Scientist: The target is an S1 RNA binding family protein from Amycolatopsis thermoflava: MSQYQVSQAVWRDFLAQHADGGVIAATVTRVLPFGALVELPPGVPGLLSRPAWTAEAEAGERVEVRIASLDVENRRVSVVPA

The starting antibody Fv, numbered sequentially along each chain, is: VH: EVQLQESGAELMKPGASVKISCKATGYTITDAAMEWIKQRPGHSLEWIGEIKPRKGKTYYNEKVKGKVTFTADASSNTAYMQLSSLTSEDSAVYYCARREATISYWGQGTTLTVSS VL: DIELTQSPATLSVTPGDSVSLSCRASQSVGANLHWYQQKSHESPRLLIKYAKQLMSGIPSRFSGSGSGTDFTLSINSVETEDFGVYFCQQTFPYSVTFGGGTKLDIK

Here is the predicted structure of the unmutated complex.
């Protein structure tokens, strides 16, 4: 069960890499009815919730996002379009 | 399990055209981008470009402009690369590869030999 | 165009040695640098994504470091199964380039 999270090392690297905030080039990994799952460097999962981008999203698409919130316990984030 | 099966080796003459296929099993090709990569003997890997099969959107390396065309057929779960106006410089192994964020799955390669 | 320069071109080692393979980008790619292994007569295999993240099933003797322009793939205590060619790849953001490769010969 815990094997579905990124490692603590990946999570810490992610936090250090994006400490200053800013725009992140993420990749859509799966399209959902009301959002998209994305992967942010260095491999952290994110959810791009119900913005206009989900109607245009395609798996493999690069999208520019900003982190909206952190889910520290599950080592994942929510994101919004940049 | 994900597998990419490419079409068999091709022996072609200069000036001809060839179409290499890449059939996917274990996933639906509209769920990821499909990359195409060239490798000449003794050389590095050269990115040719990609297709996003859901809408057919393509990106091509500028160095192959006008040489290559990508297509995809969702009903057969197969991607294609057509090379035109073949020269000896096109002799190489050609890989298709599945990309989500990174490339994790590669076809076995198609050897193309162009000789006069 | 972003160019990736790998060094050395060839590296001959004895099993048990530790090695470092270099990849330098002509401009910053952030963490968008990935490492592949290609054994003789095989397709490439992804070892490390985003400079540092080891892929599932890859032995822990492999590691990656670096960001921006200077990247290193390290192999601690090389085994005979590790020989082959190692490629770096950048993916920032619509540009895709592979390095020229480092051939690891095992003696």
């Amino acid at each position: 069960m815990s094997q579905y999270q990124v490692s603590q090392a990946v999570w810490r690297d992610f936090l250090a890499q994006h400490a200053d905030g800013g725009v992140i080039a993420a990749t859509v990994t799966r399209v959902l009815p009301f959002g998209a799952l994305v992967e942010l460097p260095p491999g952290v999962p994110g959810l791009l919730s119900r913005p206009a981008w989900t109607a245009e999203a395609e798996a493999g698409e690069r999208v520019e996002v900003r982190i909206a919130s952190l889910d520290v316990e599950n080592r994942r984030v929510s994101v919004v379009p940049a | 399990e994900v597998q990419l099966q490419e079409s068999g080796a091709e022996l072609m003459k200069p000036g001809a055209s060839v179409k290499i296929s890449c059939k996917a099993t274990g996933y639906t090709i509209t769920d990821a981008a499909m990359e195409w990569i060239k490798q000449r003997p003794g050389h590095s890997l050269e990115w040719i470009g990609e297709i996003k099969p859901r809408k057919g959107k393509t990106y091509y390396n500028e160095k192959v402009k006008g040489k290559v065309t990508f297509t995809a057929d969702a009903s057969s779960n197969t991607a294609y690369m057509q090379l035109s106006s073949l020269t000896s410089e096109d002799s190489a192994v050609y890989y298709c590869a599945r990309r989500e964020a990174t490339i994790s799955y590669w076809g076995q390669g198609t050897t193309l030999t162009v000789s006069s | 165009d972003i160019e990736l320069t790998q060094s050395p071109a060839t590296l001959s080692v004895t099993p048990g040695d530790s090695v470092s393979l270099s990849c330098r980008a002509s401009q910053s790619v952030g963490a968008n640098l990935h490492w592949y292994q290609q054994k003789s007569h095989e397709s490439p295999r992804l070892l490390i994504k985003y400079a540092k993240q080891l892929m599932s099933g890859i032995p822990s003797r492999f590691s990656g470091s670096g960001s921006g322009t200077d990247f290193t793939l390290s192999i601690n205590s090389v085994e005979t199964e590790d020989f082959g060619v190692y490629f770096c790849q950048q993916t920032f953001p619509y540009s895709v380039t592979f390095g020229g490769g480092t051939k690891l010969d095992i003696k």

Colleague: All structures and binding effects here are predictions, not experimental measurements.

Scientist: Would heavy-chain Lys52 to His outcompete the starting design?

Colleague: Yes, by a wide predicted margin, so it becomes the parent sequence. Lysine rests against target Glu58, Gly60 and Glu61. Histidine gives up Glu61 but hydrogen-bonds to the target's Ala59 backbone. Nearby, heavy-chain Arg54 gains hydrogen bonds to the target backbone at Thr54 and Ala57, and heavy-chain Lys55 at Ala55. A better-seated loop may outweigh the salt bridge that light-chain Lys49 loses with target Glu39.

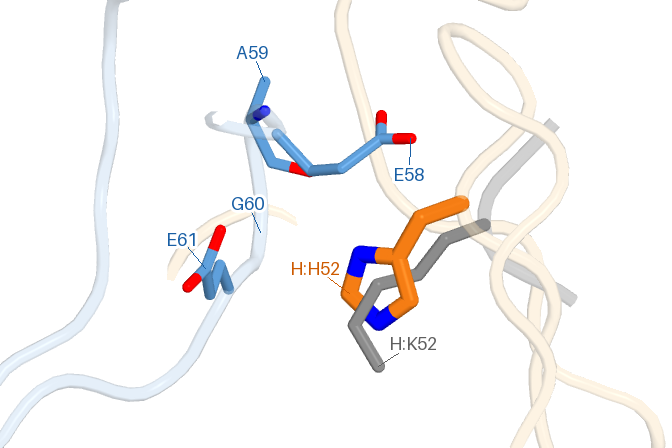
Heavy-chain Lys52 to His, with the old side chain gray, the new one orange, and target Glu58 through Glu61 blue. Dashes in these pictures mark polar contacts in a single prediction; only those that persist from model to model count as bonds in the text.

Scientist: What's the binding outcome of light-chain Pro93 to Gly?

Colleague: No meaningful shift is predicted, and the parent sequence stays. Either residue only grazes target Arg62, so the proline ring seems to contribute little here.

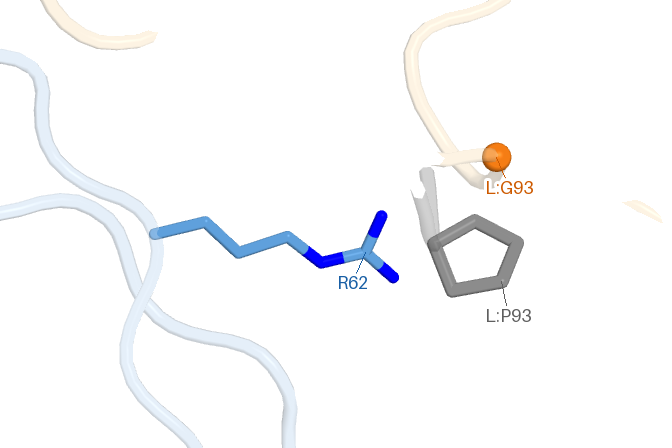
Light-chain Pro93 to Gly beside target Arg62.

Scientist: Were the binder to carry heavy-chain Asp31 to Met and light-chain Phe92 to Met, how would it fare?

Colleague: Worse, by prediction. Heavy-chain position 31 still just brushes target Ala59, while light-chain position 92 loses its faint touch on target Ala25, where light-chain Pro93 now settles. Heavy-chain His52 and Lys55 lose their hydrogen bonds to the target backbone, which may explain the decline, though neither change is isolated.

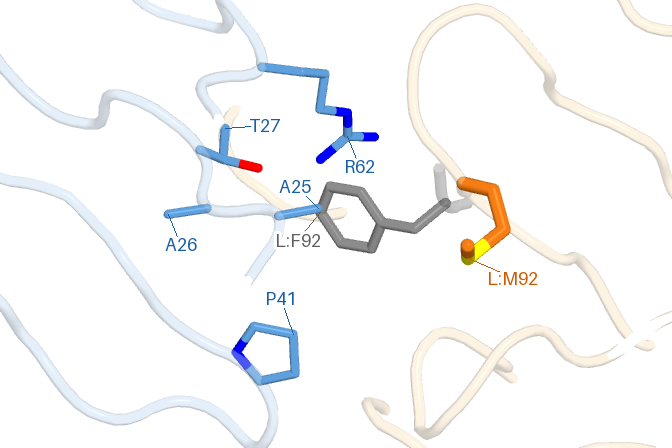
Light-chain Phe92 to Met near target Ala25, Pro41 and Arg62.

Scientist: Is heavy-chain Lys55 to Phe with light-chain Phe92 to Tyr worse at binding than the parent sequence?

Colleague: Yes, it is predicted to be far worse, with no reliable bound arrangement. The lysine lies against target Glu58 and hydrogen-bonds to the target's Ala55 backbone, which a phenyl ring cannot do. Light-chain Phe92 hardly reaches target Ala25, so losing the lysine is the likelier cause, but that is an inference.

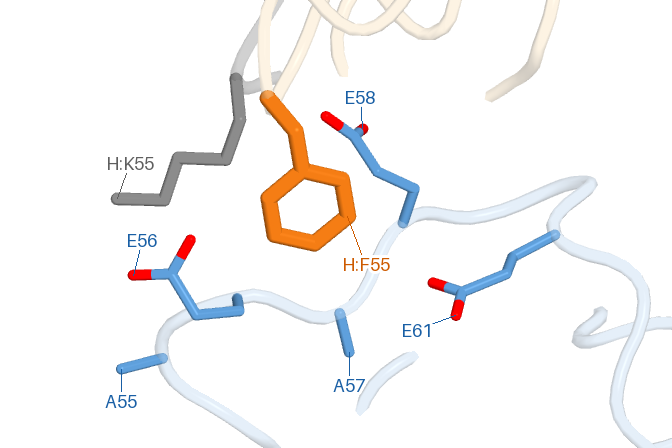
Heavy-chain Lys55 to Phe, overlaid on the parent's pose, near target Ala55 through Glu58.

Scientist: Compare heavy-chain Arg54 to Tyr plus heavy-chain Lys57 to Asn with the parent sequence. Which binds more tightly?

Colleague: The parent is expected to. Tyrosine leans on target Glu58 but lacks arginine's hydrogen bonds to target Thr54, Ala57 and Glu58. Asparagine loses lysine's salt bridge to target Glu61 and its bond to the target's Glu56 backbone. Other hydrogen bonds come and go, but removing two positive charges beside this acidic stretch plausibly hurts.

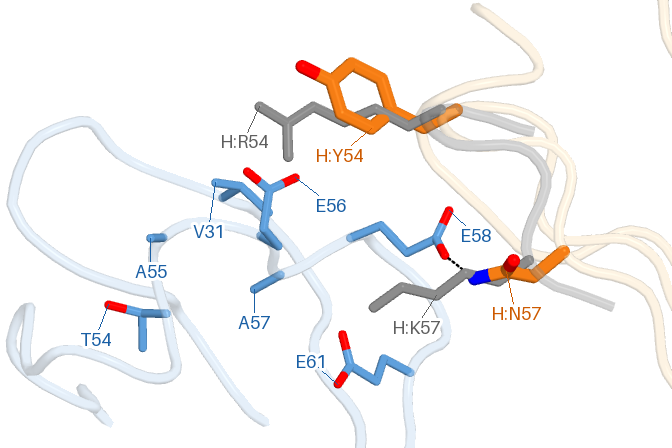
Heavy-chain Arg54 to Tyr and Lys57 to Asn near target Thr54 through Glu58 and Glu61.

Scientist: Sort heavy-chain Arg54 to Asn with heavy-chain Ala101 to Asn: stronger, weaker or unchanged?

Colleague: Much weaker, as modelled. Heavy-chain Asn54 loses arginine's hydrogen bonds and scarcely reaches target Glu58. Heavy-chain Ala101 fits against target Thr27 and Glu39; its replacement gains a hydrogen bond to Glu39 but leaves Thr27. That bond apparently cannot cover the losses.

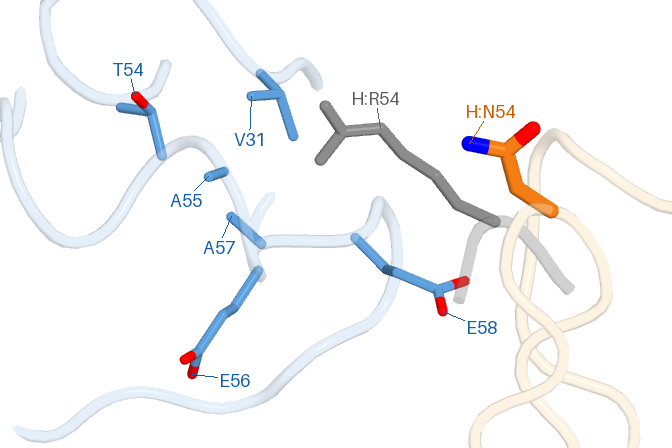
Heavy-chain Arg54 to Asn near target Thr54 through Glu58.

Scientist: Would heavy-chain Pro53 to Lys with light-chain Ser95 to Phe outcompete the parent sequence?

Colleague: No, it is predicted to lose badly, with no dependable placement. The original residues only skim target Glu58 and Arg62, respectively, so direct contacts don't explain this. Altered loop shapes might.

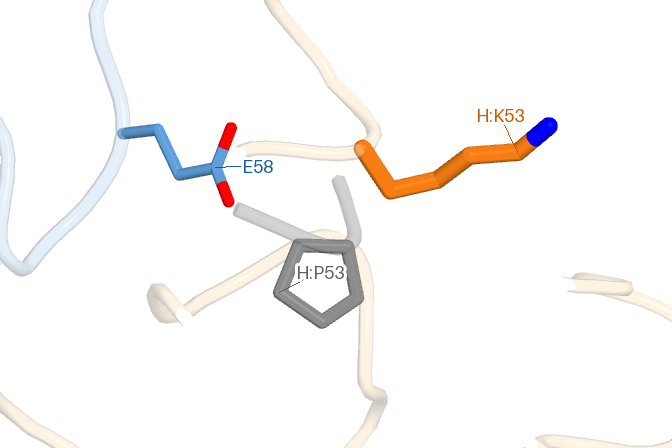
Heavy-chain Pro53 to Lys beside target Glu58.

Scientist: What comes of heavy-chain Glu100 to Tyr with heavy-chain Ala101 to Leu?

Colleague: A large reduction in predicted binding. The glutamate only brushes target Thr27 and Gly60, while the alanine sits against target Thr27 and Glu39. Larger side chains may crowd this spot, but the variant's position is too uncertain to tell.

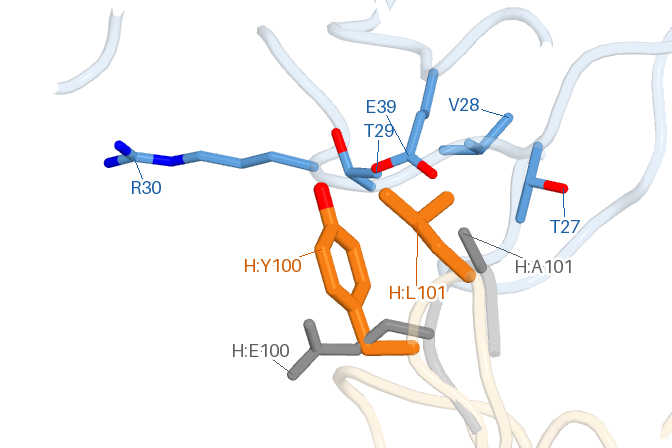
Heavy-chain Glu100 to Tyr and Ala101 to Leu, overlaid on the parent's pose, near target Thr27, Thr29 and Glu39.

Scientist: How would the binder fare with heavy-chain His52 to Leu and light-chain Phe92 to Asn?

Colleague: Better, by prediction, and both changes enter the parent sequence. Leucine gives up the hydrogen bond to target Ala59 but covers target Glu58, Gly60 and Glu61, suggesting that a good fit can replace that bond. Light-chain Asn92 makes no lasting contact, while light-chain Pro93 settles onto target Ala25, which the phenylalanine only grazed. Either change could be responsible.

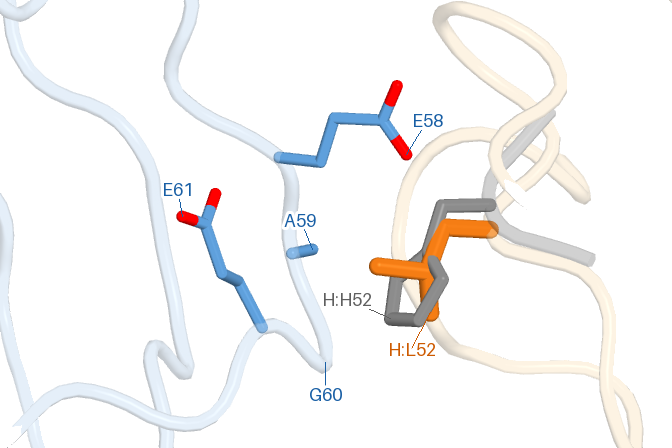
Heavy-chain His52 to Leu beside target Glu58 through Glu61.

Scientist: Does heavy-chain Lys57 to Leu with light-chain Tyr50 to Ala bind worse than this parent?

Colleague: Yes, far worse in the prediction, and no convincing complex emerges. The lysine by now only skims target Glu58. The tyrosine, however, hydrogen-bonds to target Glu39 and lies against target Pro41 and Pro42, and alanine has neither its hydroxyl nor its ring.

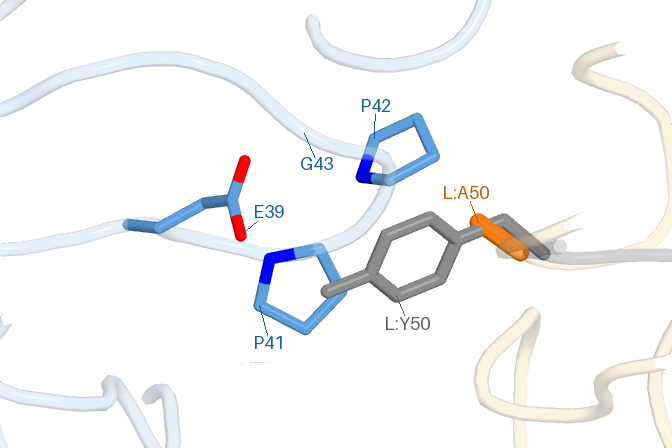
Light-chain Tyr50 to Ala near target Glu39, Pro41 and Pro42.

Scientist: Which binds more tightly, light-chain Tyr50 to Leu alone or the parent sequence?

Colleague: The parent, by a large computed margin; the variant cannot be placed reliably. This step isolates the tyrosine and suggests that hydrophobicity is not enough. Leucine offers no hydrogen bond to target Glu39 and no flat aromatic face for the target's prolines.

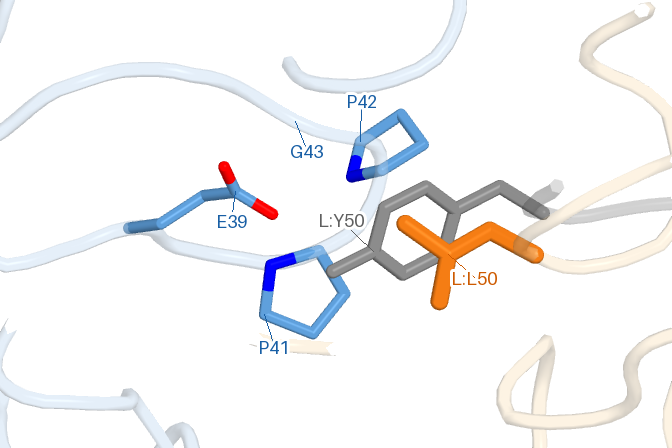
Light-chain Tyr50 to Leu near target Glu39, Pro41 and Pro42.

Scientist: Where does light-chain Ala31 to Leu with light-chain Thr91 to Ser fall: stronger, weaker or unchanged?

Colleague: Stronger, as modelled, so both join the parent sequence. Alanine hardly reaches target Gln17, whereas leucine spans target Asp13, Gln17 and Pro42. Serine lightly touches target Arg62, where threonine has no stable contact. Leucine's added packing looks the likelier reason, though the changes come together.

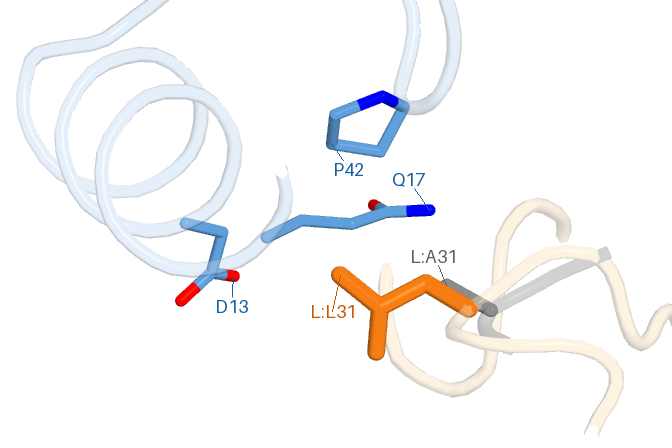
Light-chain Ala31 to Leu beside target Asp13, Gln17 and Pro42.

Scientist: Would heavy-chain Arg54 to Tyr on its own outcompete that parent?

Colleague: Plausibly not; they are predicted to be evenly matched, and arginine stays. Both residues rest on target Glu58, although light-chain Leu31 and Pro93 lose contact with target Gln17 and Ala25, respectively. Arginine already lacks its earlier hydrogen bonds in this parent, which may be why tyrosine is tolerated.

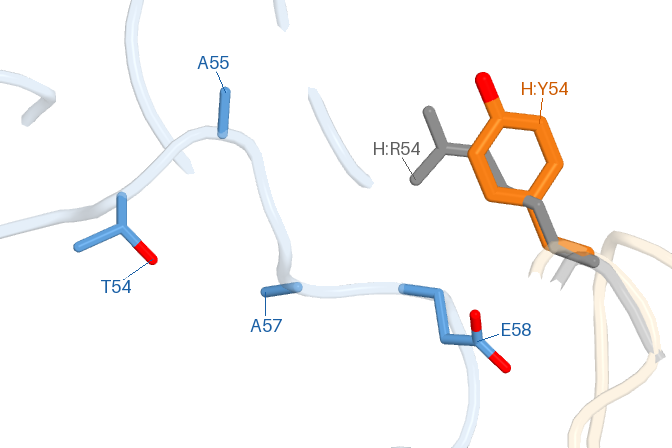
Heavy-chain Arg54 to Tyr near target Thr54, Ala57 and Glu58.

Scientist: What's the outcome of light-chain Tyr50 to Arg with light-chain Gln53 to Arg?

Colleague: A steep fall in predicted binding, with no trustworthy bound structure. Along with the tyrosine goes a glutamine that lies against target Val10 and hydrogen-bonds to the target's Pro42 backbone. Positive charge seems a poor substitute for that fit, even near target Glu39.

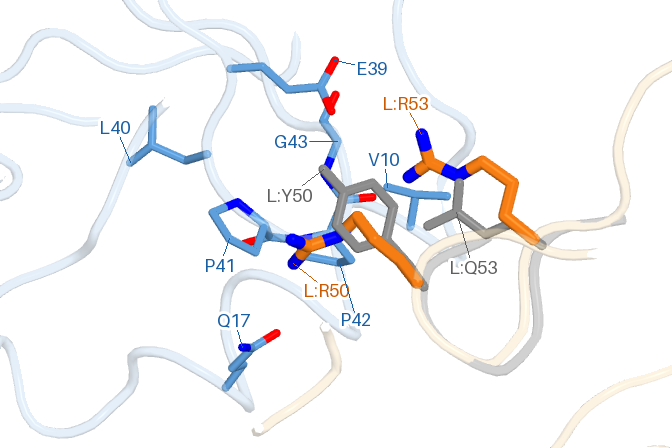
Light-chain Tyr50 to Arg and Gln53 to Arg, overlaid on the parent's pose, near target Val10, Glu39 and Pro42.

Scientist: Were the binder to carry heavy-chain Ala33 to Tyr, how would it do?

Colleague: It is expected to do far worse. Alanine just grazes target Ala59 and Gly60, while tyrosine presses on target Gly60 and Glu61. Heavy-chain Leu52 loses target Gly60, heavy-chain Lys55 loses its backbone hydrogen bond to target Glu58, and light-chain Pro93 leaves target Ala25. The ring may wedge its neighbours out of place, outweighing gains such as a salt bridge from heavy-chain Arg54 to target Glu58.

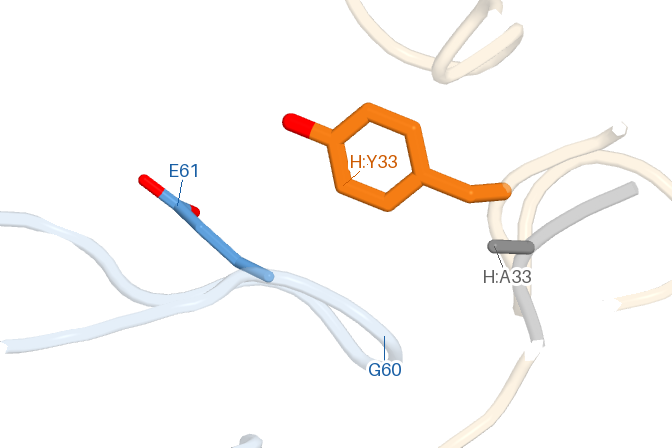
Heavy-chain Ala33 to Tyr beside target Gly60 and Glu61.

Scientist: Is heavy-chain Ala33 to Lys with light-chain Pro93 to Phe worse than the parent sequence?

Colleague: Yes, predicted binding is far worse, and the placement is uncertain. Lysine may crowd the space by target Ala59 and Gly60, and phenylalanine may spoil proline's fit on target Ala25. This step cannot separate the two.

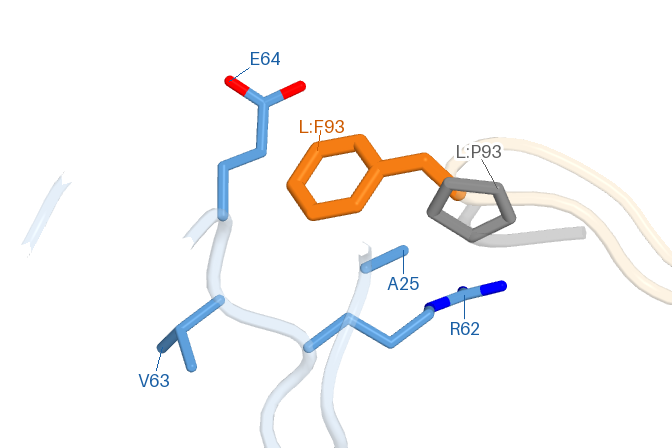
Light-chain Pro93 to Phe near target Ala25, Arg62 and Glu64.

Scientist: Which design comes out best overall?

Colleague: The one with heavy-chain Leu52 and light-chain Leu31, Ser91 and Asn92. Its interface is confidently modelled, and it is predicted to bind far better than the start: VH: EVQLQESGAELMKPGASVKISCKATGYTITDAAMEWIKQRPGHSLEWIGEILPRKGKTYYNEKVKGKVTFTADASSNTAYMQLSSLTSEDSAVYYCARREATISYWGQGTTLTVSS VL: DIELTQSPATLSVTPGDSVSLSCRASQSVGLNLHWYQQKSHESPRLLIKYAKQLMSGIPSRFSGSGSGTDFTLSINSVETEDFGVYFCQQSNPYSVTFGGGTKLDIK

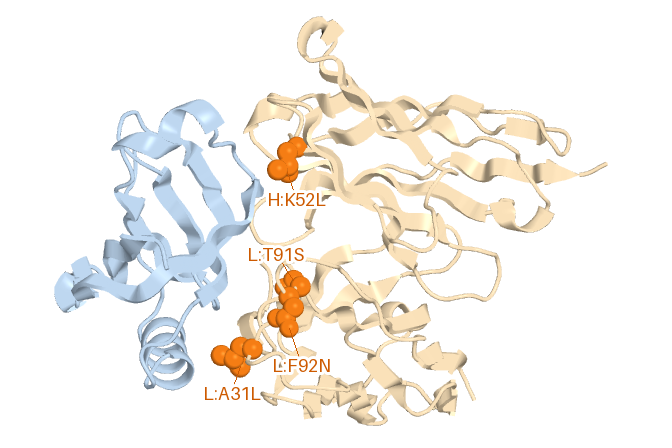
The final complex, with the target pale blue, the binder pale orange, and side chains differing from the start as orange spheres.

Scientist: What does this target want from a binder?

Colleague: On the light chain, the predictions favor Tyr50, with its hydroxyl at target Glu39 and its ring on target Pro41 and Pro42. Around it, light-chain Leu31 adds packing, Lys52 pairs with target Asp13, and Gln53 meets target Val10 and Pro42.

On the heavy chain, they favor leucine or histidine over lysine at position 52, against the target's acidic stretch around Glu58. Heavy-chain Lys55 and Arg99 supply hydrogen bonds to the target backbone, and heavy-chain position 54 accepts arginine or tyrosine in the best design.

They argue against replacing light-chain Tyr50, against bulk at heavy-chain Ala33 and, less certainly because those changes come in pairs, against enlarging heavy-chain Ala101 or stripping hydrogen-bond donors from the heavy-chain loop facing target Glu58.